User: The target is a UspA domain-containing protein: MESEPTRIMIAVNESSIKGYPHPSISSKRAFEWTLQKIVRSNTSAFKLLFLHVHVPDEDGFDDMDSIYASPEDFKNLERRDKARGLQLLEHFVKSCHEFGVSCGAWIKKGDPKEVICHEVKRIQPDLLVVGCRGLGPFQRVFVGTVSEFCVKHAECPVITIKRRPDEIPQDPVDD
The starting minibinder is: MTILEELEEVLEEYQGTPELIGSEDDDPEEEVPYKVRFAAKYIEDPELKARAEALLREYDRQQ

Folding the sequences together gives this model.
Amino acid sequence: MESEPTRIMIAVNESSIKGYPHPSISSKRAFEWTLQKIVRSNTSAFKLLFLHVHVPDEDGFDDMDSIYASPEDFKNLERRDKARGLQLLEHFVKSCHEFGVSCGAWIKKGDPKEVICHEVKRIQPDLLVVGCRGLGPFQRVFVGTVSEFCVKHAECPVITIKRRPDEIPQDPVDD
Amino acid sequence: MTILEELEEVLEEYQGTPELIGSEDDDPEEEVPYKVRFAAKYIEDPELKARAEALLREYDRQQ
């Protein structure tokens, strides 16, 4: 009888500095930590499920143009956002292929903390891994709103990947 | 069901990696082509890859 792989869901975001399709530092750290500390050499025992939640831009156009935007303009914006999200996910998928671990990926639109918890209910992973922001000005770990919400509300075990003090970026939004 | 029989039923239930995870909220006419296009990049079987690319070319022609 073949045992089912352990399914680890990893929430990933774009770099707030570089934008799409570059992964955030916290997303790369969460993924790398999972590979190095959980998967290791036992690649057939795991499957990594990458979720990207795209936060809707209020209009995707400047504010004055939103009143005059056509339905076609909104469709084009959605296609662009989806394409950007897929390019972001490719970073992790390519790394999984090179590492030899099975994976899956998808994109949702909405509020990250709400969507992540909803997808945990739907997908039922064995584990959720999320990154958090780095240290604040007082060298304490600053746990972001998304990671706090997931720890409290997600219906599966949650690991938050915190940065070490020596990994503090020069830009406090470089997550 | 059309859109090339939902891109040949998501390439005959593709079983490779990455898995193409669907969303209950997505419009199939938008979601299915993206799934097949994403998968085609990673298909190792040359025959299956060629089928996926041919389906995508025909889909694109219909747009």
């Amino acid at each position: 009888m073949e045992s089912e792989p352990t399914r680890i869901m990893i929430a990933v975001n774009e770099s707030s500095i570089k934008g799409y399709p570059h992964p955030s530092i916290s997303s790369k750290r969460a993924f790398e930590w999972t590979l190095q500390k959980i998967v290791r050499s036992n690649t057939s025992a795991f499957k990594l499920l990458f979720l990207h939640v795209h936060v809707p831009d209020e209009d995707g156009f400047d504010d004055m143009d939103s009143i005059y935007a056509s339905p076609e303009d909104f469709k084009n914006l959605e296609r662009r956002d989806k394409a950007r999200g897929l390019q972001l996910l490719e970073h992790f998928v390519k790394s999984c292929h090179e590492f030899g671990v099975s994976c899956g990926a998808w994109i949702k639109k909405g509020d990250p903390k709400e969507v992540i918890c909803h997808e945990v209910k739907r997908i039922q992973p064995d584990l959720l891994v999320v990154g958090c922001r780095g240290l604040g000005p007082f060298q304490r770990v600053f746990v972001g709103t998304v990671s706090e919400f997931c720890v409290k509300h997600a219906e599966c075990p949650v690991i938050t990947i915190k940065r070490r003090p020596d990994e503090i970026p020069q830009d406090p939004v470089d997550d | 069901m059309t859109i090339l029989e939902e891109l040949e039923e998501v390439l005959e239930e593709y079983q490779g990696t990455p898995e193409l995870i669907g969303s209950e909220d997505d419009d199939p006419e938008e979601e299915v082509p993206y799934k097949v296009r994403f998968a085609a990049k990673y298909i190792e079987d040359p025959e299956l890859k060629a089928r996926a690319e041919a389906l995508l070319r025909e889909y694109d022609r219909q747009q």
How does it sit?

Reply: It has no reliable predicted placement on the target. All structures and effects here come from comparing computed models, not from measurements.

User: Assess whether T17N+P18V+I21L damages binding.

Reply: It doesn't; predicted binding improves, and this mutant becomes the parent. Binder Asn17 and Leu21 form backbone hydrogen bonds with target Cys103 and Ala105, pairing along a strand. Binder Val18 rests against target Val93 and Cys103, and Leu21 against target Trp106. Removing proline may favor strand pairing, though no edit is isolated.

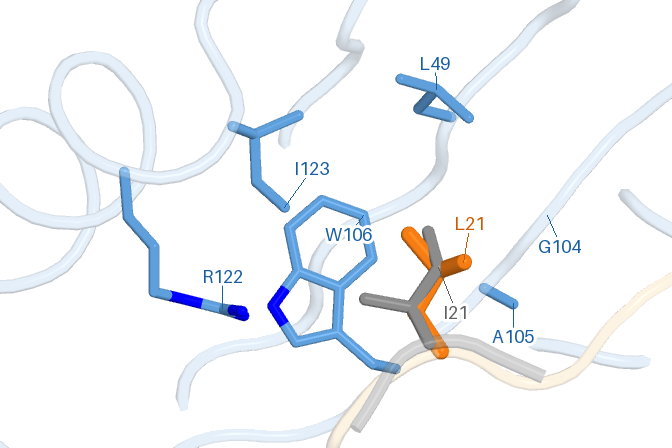
I21L, old side chain gray and new orange, with target residues including Ala105 and Trp106 in blue. Dashes in these pictures mark polar contacts in a single prediction; some don't hold up in repeat predictions, and the text doesn't count them.

User: Is E31I+K41P likely to hurt the interaction?

Reply: No, it should help greatly, and it becomes the parent. In the binder's second helix, Ile31 grazes target Lys82, while Pro41 gives up lysine's salt bridge to target Glu90. Binder Phe38 shifts from target Glu90 to Ala105. The helix may settle better, but the contacts don't clearly explain the gain.

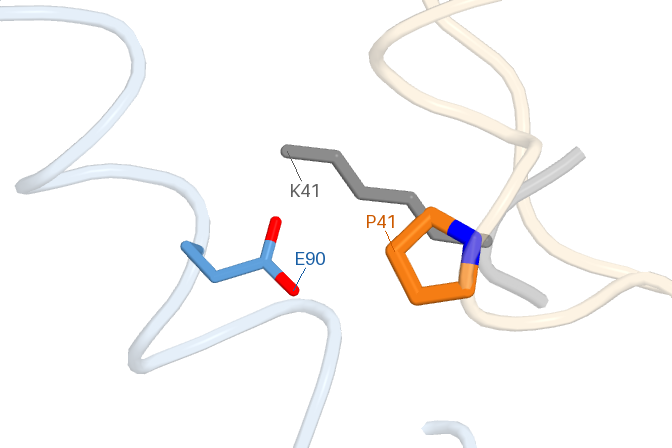
K41P beside target Glu90.

User: What's the effect of E8A+Y34E?

Reply: Neutral, as modelled, so the parent stays. Binder position 8 makes no steady contact. Glu34 only brushes target Lys82 and Leu86, where tyrosine packed, and binder Asp26 loses its salt bridge to that lysine, apparently at little cost.

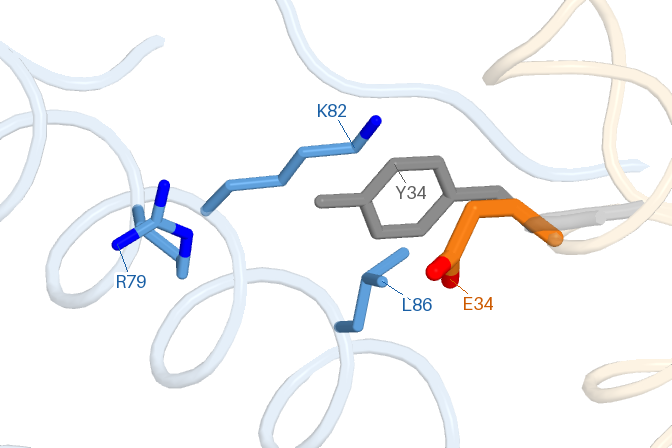
Y34E with target Arg79, Lys82 and Leu86.

User: Is binding preserved in the E24W+D25G+F38V mutant?

Reply: No, predicted binding falls sharply, leaving no dependable placement. In the parent, Glu24 and Asp25 pair with target Lys108, while Phe38 covers target Leu86, Leu89, Val93 and Ala105. Losing the charges or shrinking that hydrophobic anchor could each be responsible.

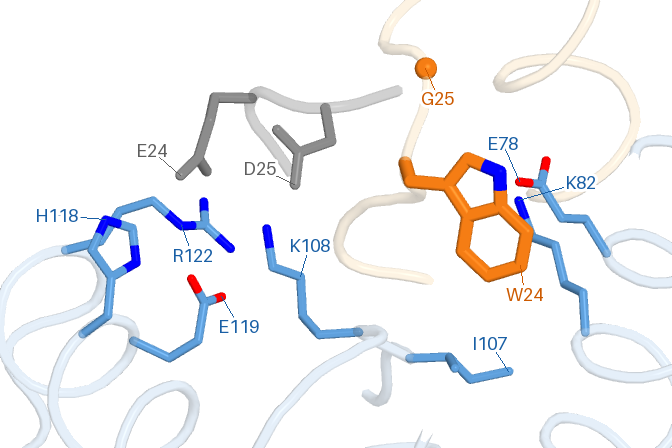
E24W+D25G laid onto the parent's pose, near target Lys108, Glu119 and Arg122.

User: Assess whether V18L+S23E+Y42H damages binding.

Reply: It does; predicted binding suffers badly and the pose becomes uncertain. The parent's Tyr42 hydrogen-bonds to target Glu90 and lies along Val93, Lys94 and His97 on the same helix. Histidine may fall short, or leucine may crowd the space binder Val18 fills. Binder Ser23 had only glancing contacts.

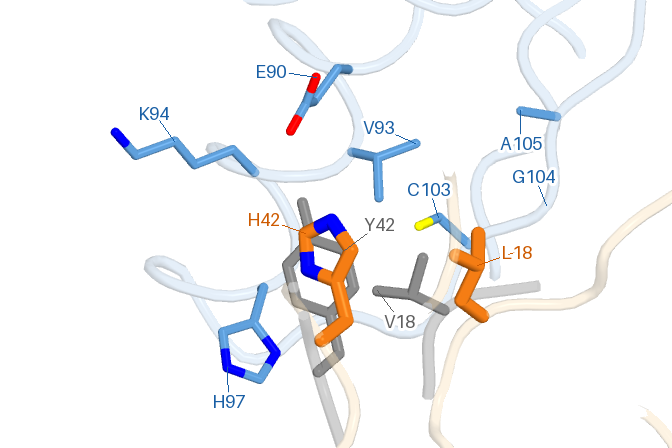
Y42H+V18L with target Glu90, Val93, His97 and Cys103.

User: Is E24N+D26Q likely to hurt?

Reply: Yes, it likely hurts a lot. Binder Asn24 loses glutamate's salt bridges to target Lys108 and Arg122, and Gln26 trades the bridge to target Lys82 for a faint touch on Ile107. Binder Tyr42 also loses its hydrogen bond. Removing two acids may leave the loop poorly matched to this basic patch.

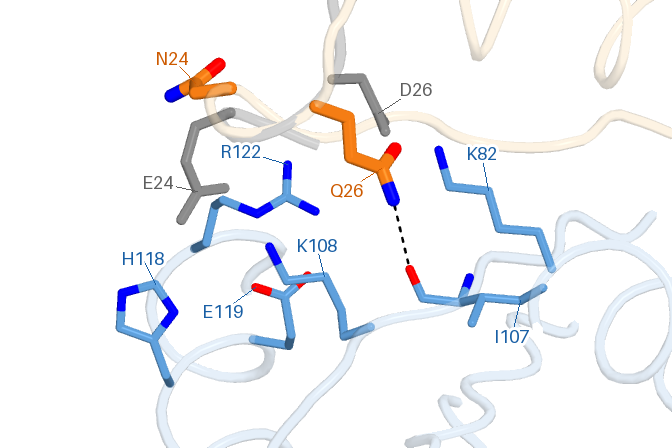
E24N+D26Q with target Lys82, Lys108 and Arg122.

User: What's the effect of G22A+E24P?

Reply: Positive, by prediction, making this the new parent. Binder Ala22 loses glycine's backbone hydrogen bond to target Arg122, but Pro24 leans on that arginine. Glutamate's salt bridges go, as does its closeness to the like-charged target Glu119. A stiffer loop or less repulsion may outweigh the lost bonds.

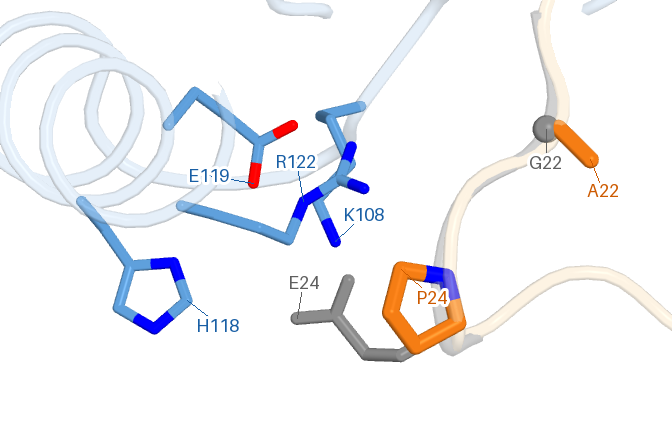
E24P+G22A with target Lys108, Glu119 and Arg122.

User: Is binding preserved with Y34T+Y42V?

Reply: No, it's predicted to be much reduced, with no settled pose. Both binder tyrosines lay against the target helix, and short branched replacements probably can't reach as far. Since position 34 tolerated glutamate earlier, losing Tyr42 is the likelier cause.

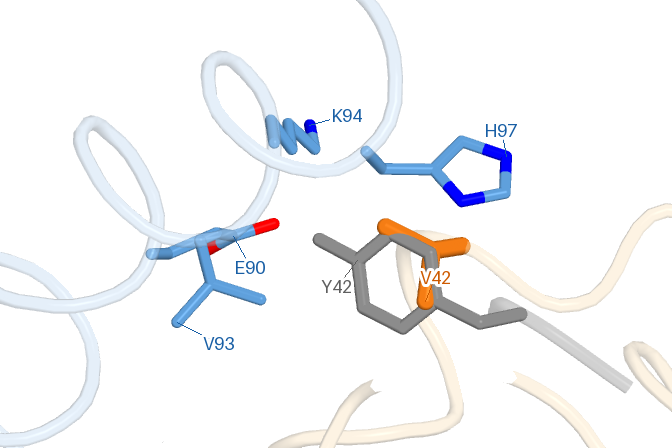
Y42V with target Glu90, Val93, Lys94 and His97.

User: Assess whether D26G+Y34F damages binding.

Reply: It does; modelled binding suffers severely and the placement is unreliable. Binder Asp26 and Tyr34 both met target Lys82. Phenylalanine keeps the ring, whereas glycine removes a charge and may loosen the loop, though their effects can't be separated.

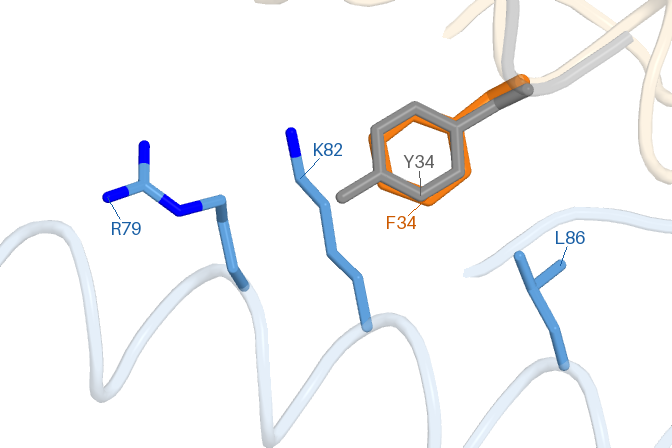
Y34F with target Arg79, Lys82 and Leu86.

User: Is E8A+L11A likely to hurt the interaction?

Reply: No, it probably stays the same, and the parent is kept. Both positions lie in the binder's first helix, without lasting target contact before or after.

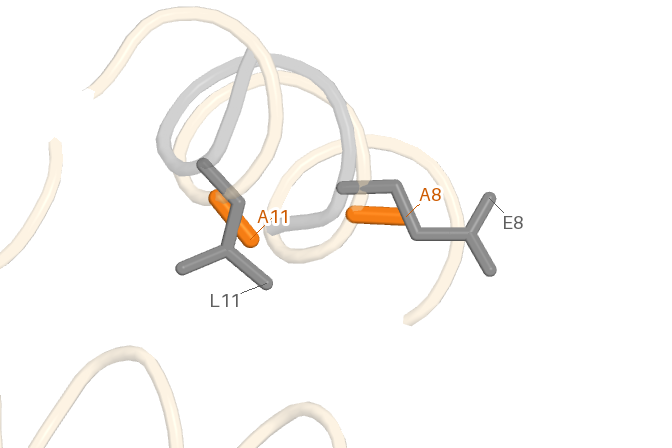
E8A+L11A, with no target residue close enough to draw.

User: What's the effect of S23V+Y34F, briefly?

Reply: Strongly negative, as predicted. Binder Phe34 retains tyrosine's packing, but Val23 moves against target Lys82 and the loop rearranges. Binder Pro24 leaves target Arg122, and binder Asp25 and Asp26 lose their salt bridges. That points tentatively to the loop edit.

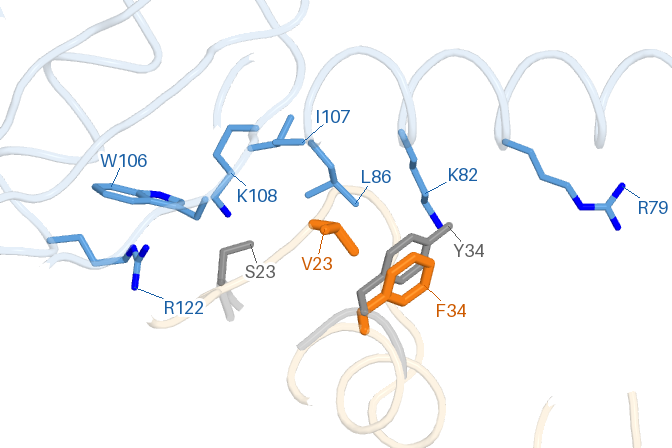
Y34F+S23V with target Lys82, Leu86 and Lys108.

User: Is binding preserved in the V18M+E19T mutant?

Reply: No, computed binding drops steeply. Binder Met18 keeps valine's partners and also reaches target Cys96 and His97. Binder Thr19 maintains the strand pairing but loses glutamate's salt bridge to target Lys47. The missing charge or methionine's bulk may outweigh the added contacts.

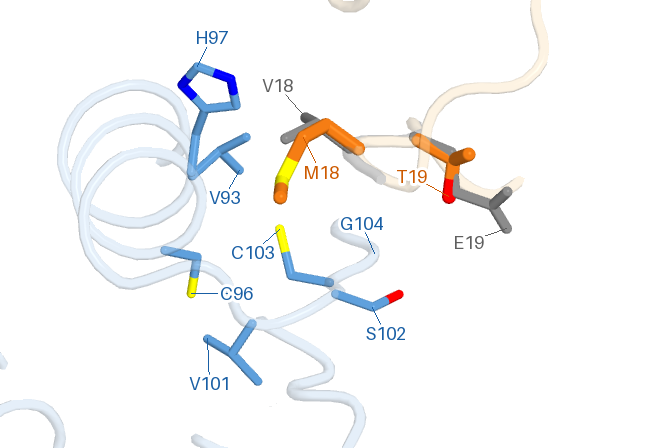
V18M+E19T with target Val93, Cys96, His97 and Cys103.

User: Assess whether E19W+Y42S damages binding.

Reply: It does; predicted binding suffers heavily, and no convincing pose remains. Binder Trp19 cannot form a salt bridge with target Lys47, and Ser42 lacks the ring that lay along the target helix. Either loss could matter.

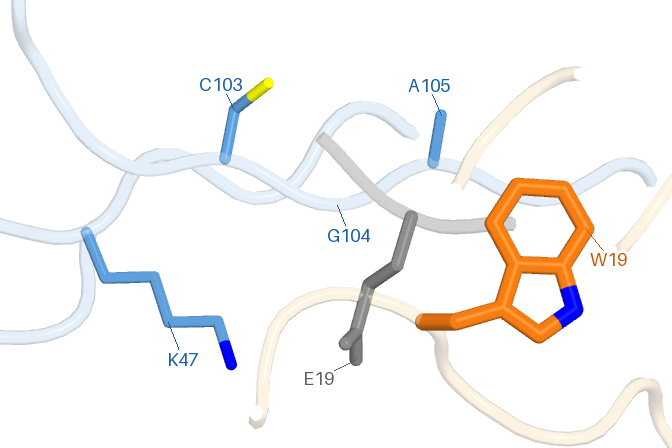
E19W with target Lys47, Cys103 and Ala105.

User: Would I3L+L7M+E47A hurt the interaction?

Reply: No, it's probably unchanged, so the parent stands. These positions in the binder's first and third helices stay off the interface. A salt bridge appears between binder Glu30 and target Lys75, without evident benefit.

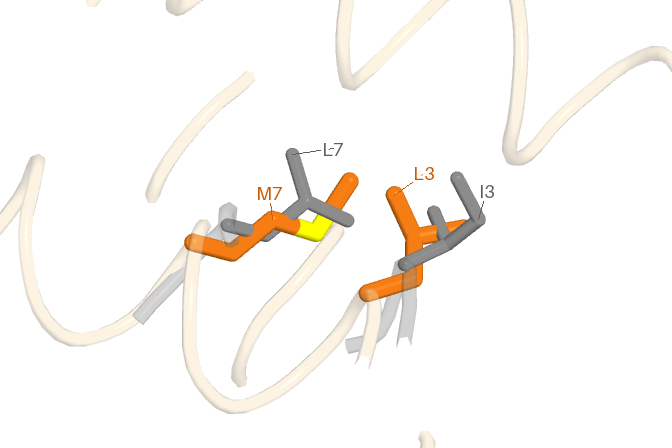
I3L+L7M, with no target residue near enough to show.

User: What's the effect of V10I+S23D+P24E?

Reply: Negative, as computed. Binder Ile10 stays clear of the target, Asp23 presses against target Lys108, and Glu24 regains its bridges to target Lys108 and Arg122. It also sits near target Glu119 again, so repulsion or the loss of proline's rigidity may be the cost.

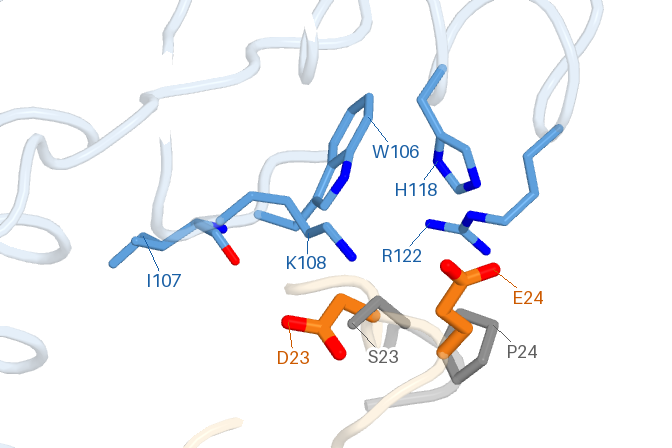
S23D+P24E with target Trp106, Lys108 and Arg122.

User: Is binding preserved with V18L+P24W+Y42E?

Reply: No, it's expected to be far weaker, with no trustworthy placement. Bulkier residues replace binder Val18 and Pro24, and Glu42 would put an acid where tyrosine bonded to target Glu90. Any of these might disrupt the fit.

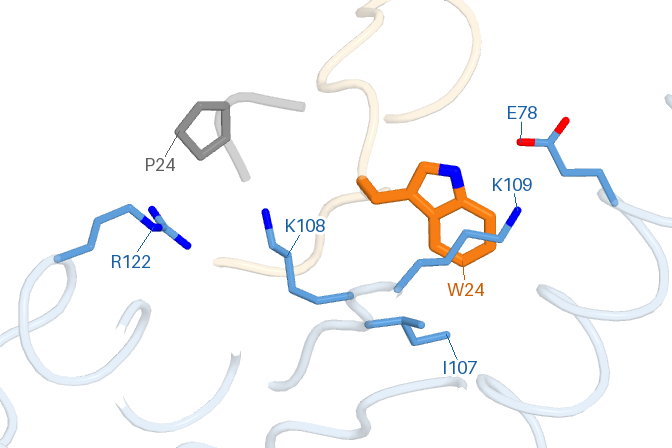
P24W laid onto the parent's pose, near target Ile107, Lys108 and Arg122.

User: Assess whether P24K+F38R damages binding.

Reply: It does; predicted binding suffers greatly and the pose is unresolved. Binder Lys24 would bring positive charge to where proline met target Arg122. Binder Arg38 would put another on the largely hydrophobic patch that phenylalanine covered. Both look unfavorable.

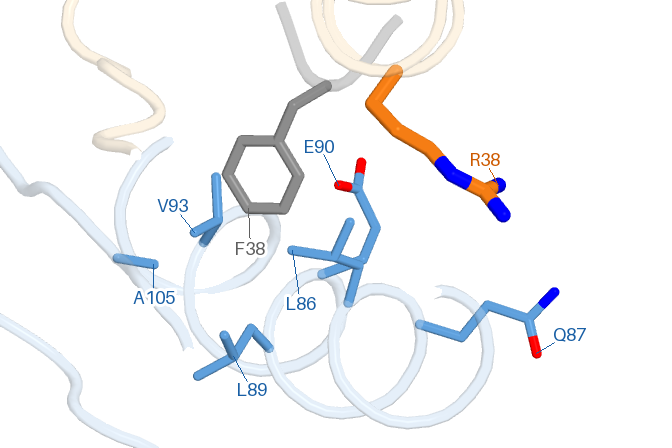
F38R with target Leu86, Leu89, Val93 and Ala105.

User: Is N17S+D26N likely to hurt?

Reply: Yes, probably severely. Binder Ser17 keeps the backbone pairing but loses asparagine's hydrogen bond to target His97, while Asn26 drops the salt bridge to target Lys82. Binder Val18, Phe38 and Tyr42 also shed some packing, suggesting wider loosening.

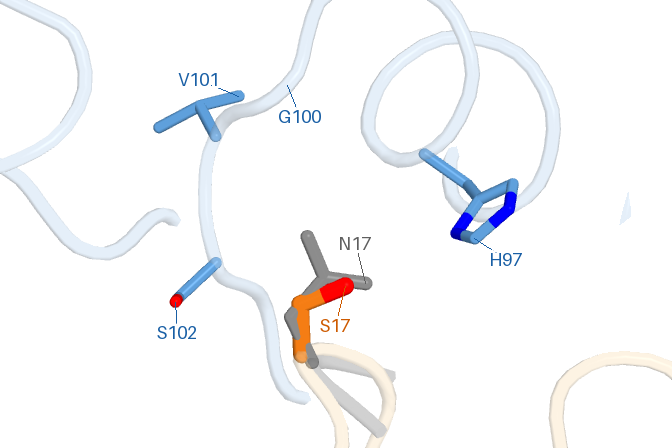
N17S with target His97 and Ser102.

User: Which design is best overall?

Reply: The parent carrying T17N+P18V+I21L+G22A+E24P+E31I+K41P has a confident modelled interface and is predicted to bind far better than the start. Its sequence is: MTILEELEEVLEEYQGNVELLASPDDDPEEIVPYKVRFAAPYIEDPELKARAEALLREYDRQQ

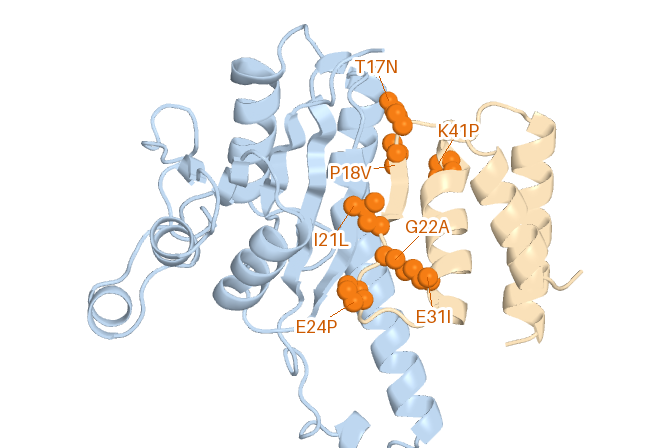
The final complex, target pale blue and binder pale orange, with side chains changed from the start as orange spheres.

User: What does this target want from a binder?

Reply: The predictions favor backbone pairing between binder residues 17 to 21 and the target strand at Cys103 and Ala105. Along that stretch, they favor polar Asn17 for target His97, compact Val18 for target Val93, acidic Glu19 for target Lys47 and hydrophobic Leu21 for target Trp106. The binder's aromatic Phe38 and Tyr42 cover the neighboring target helix, while its Tyr34 seems less essential. In the binder loop, Ala22 and Pro24 are favored together, with Asp25 and Asp26 facing target Lys108 and Lys82.

Mutants fare poorly when they enlarge binder Val18, replace Phe38 or Tyr42, or remove the loop aspartates, although Asp26's salt bridge is lost once without harm. Because edits come in groups, these individual preferences remain inferences.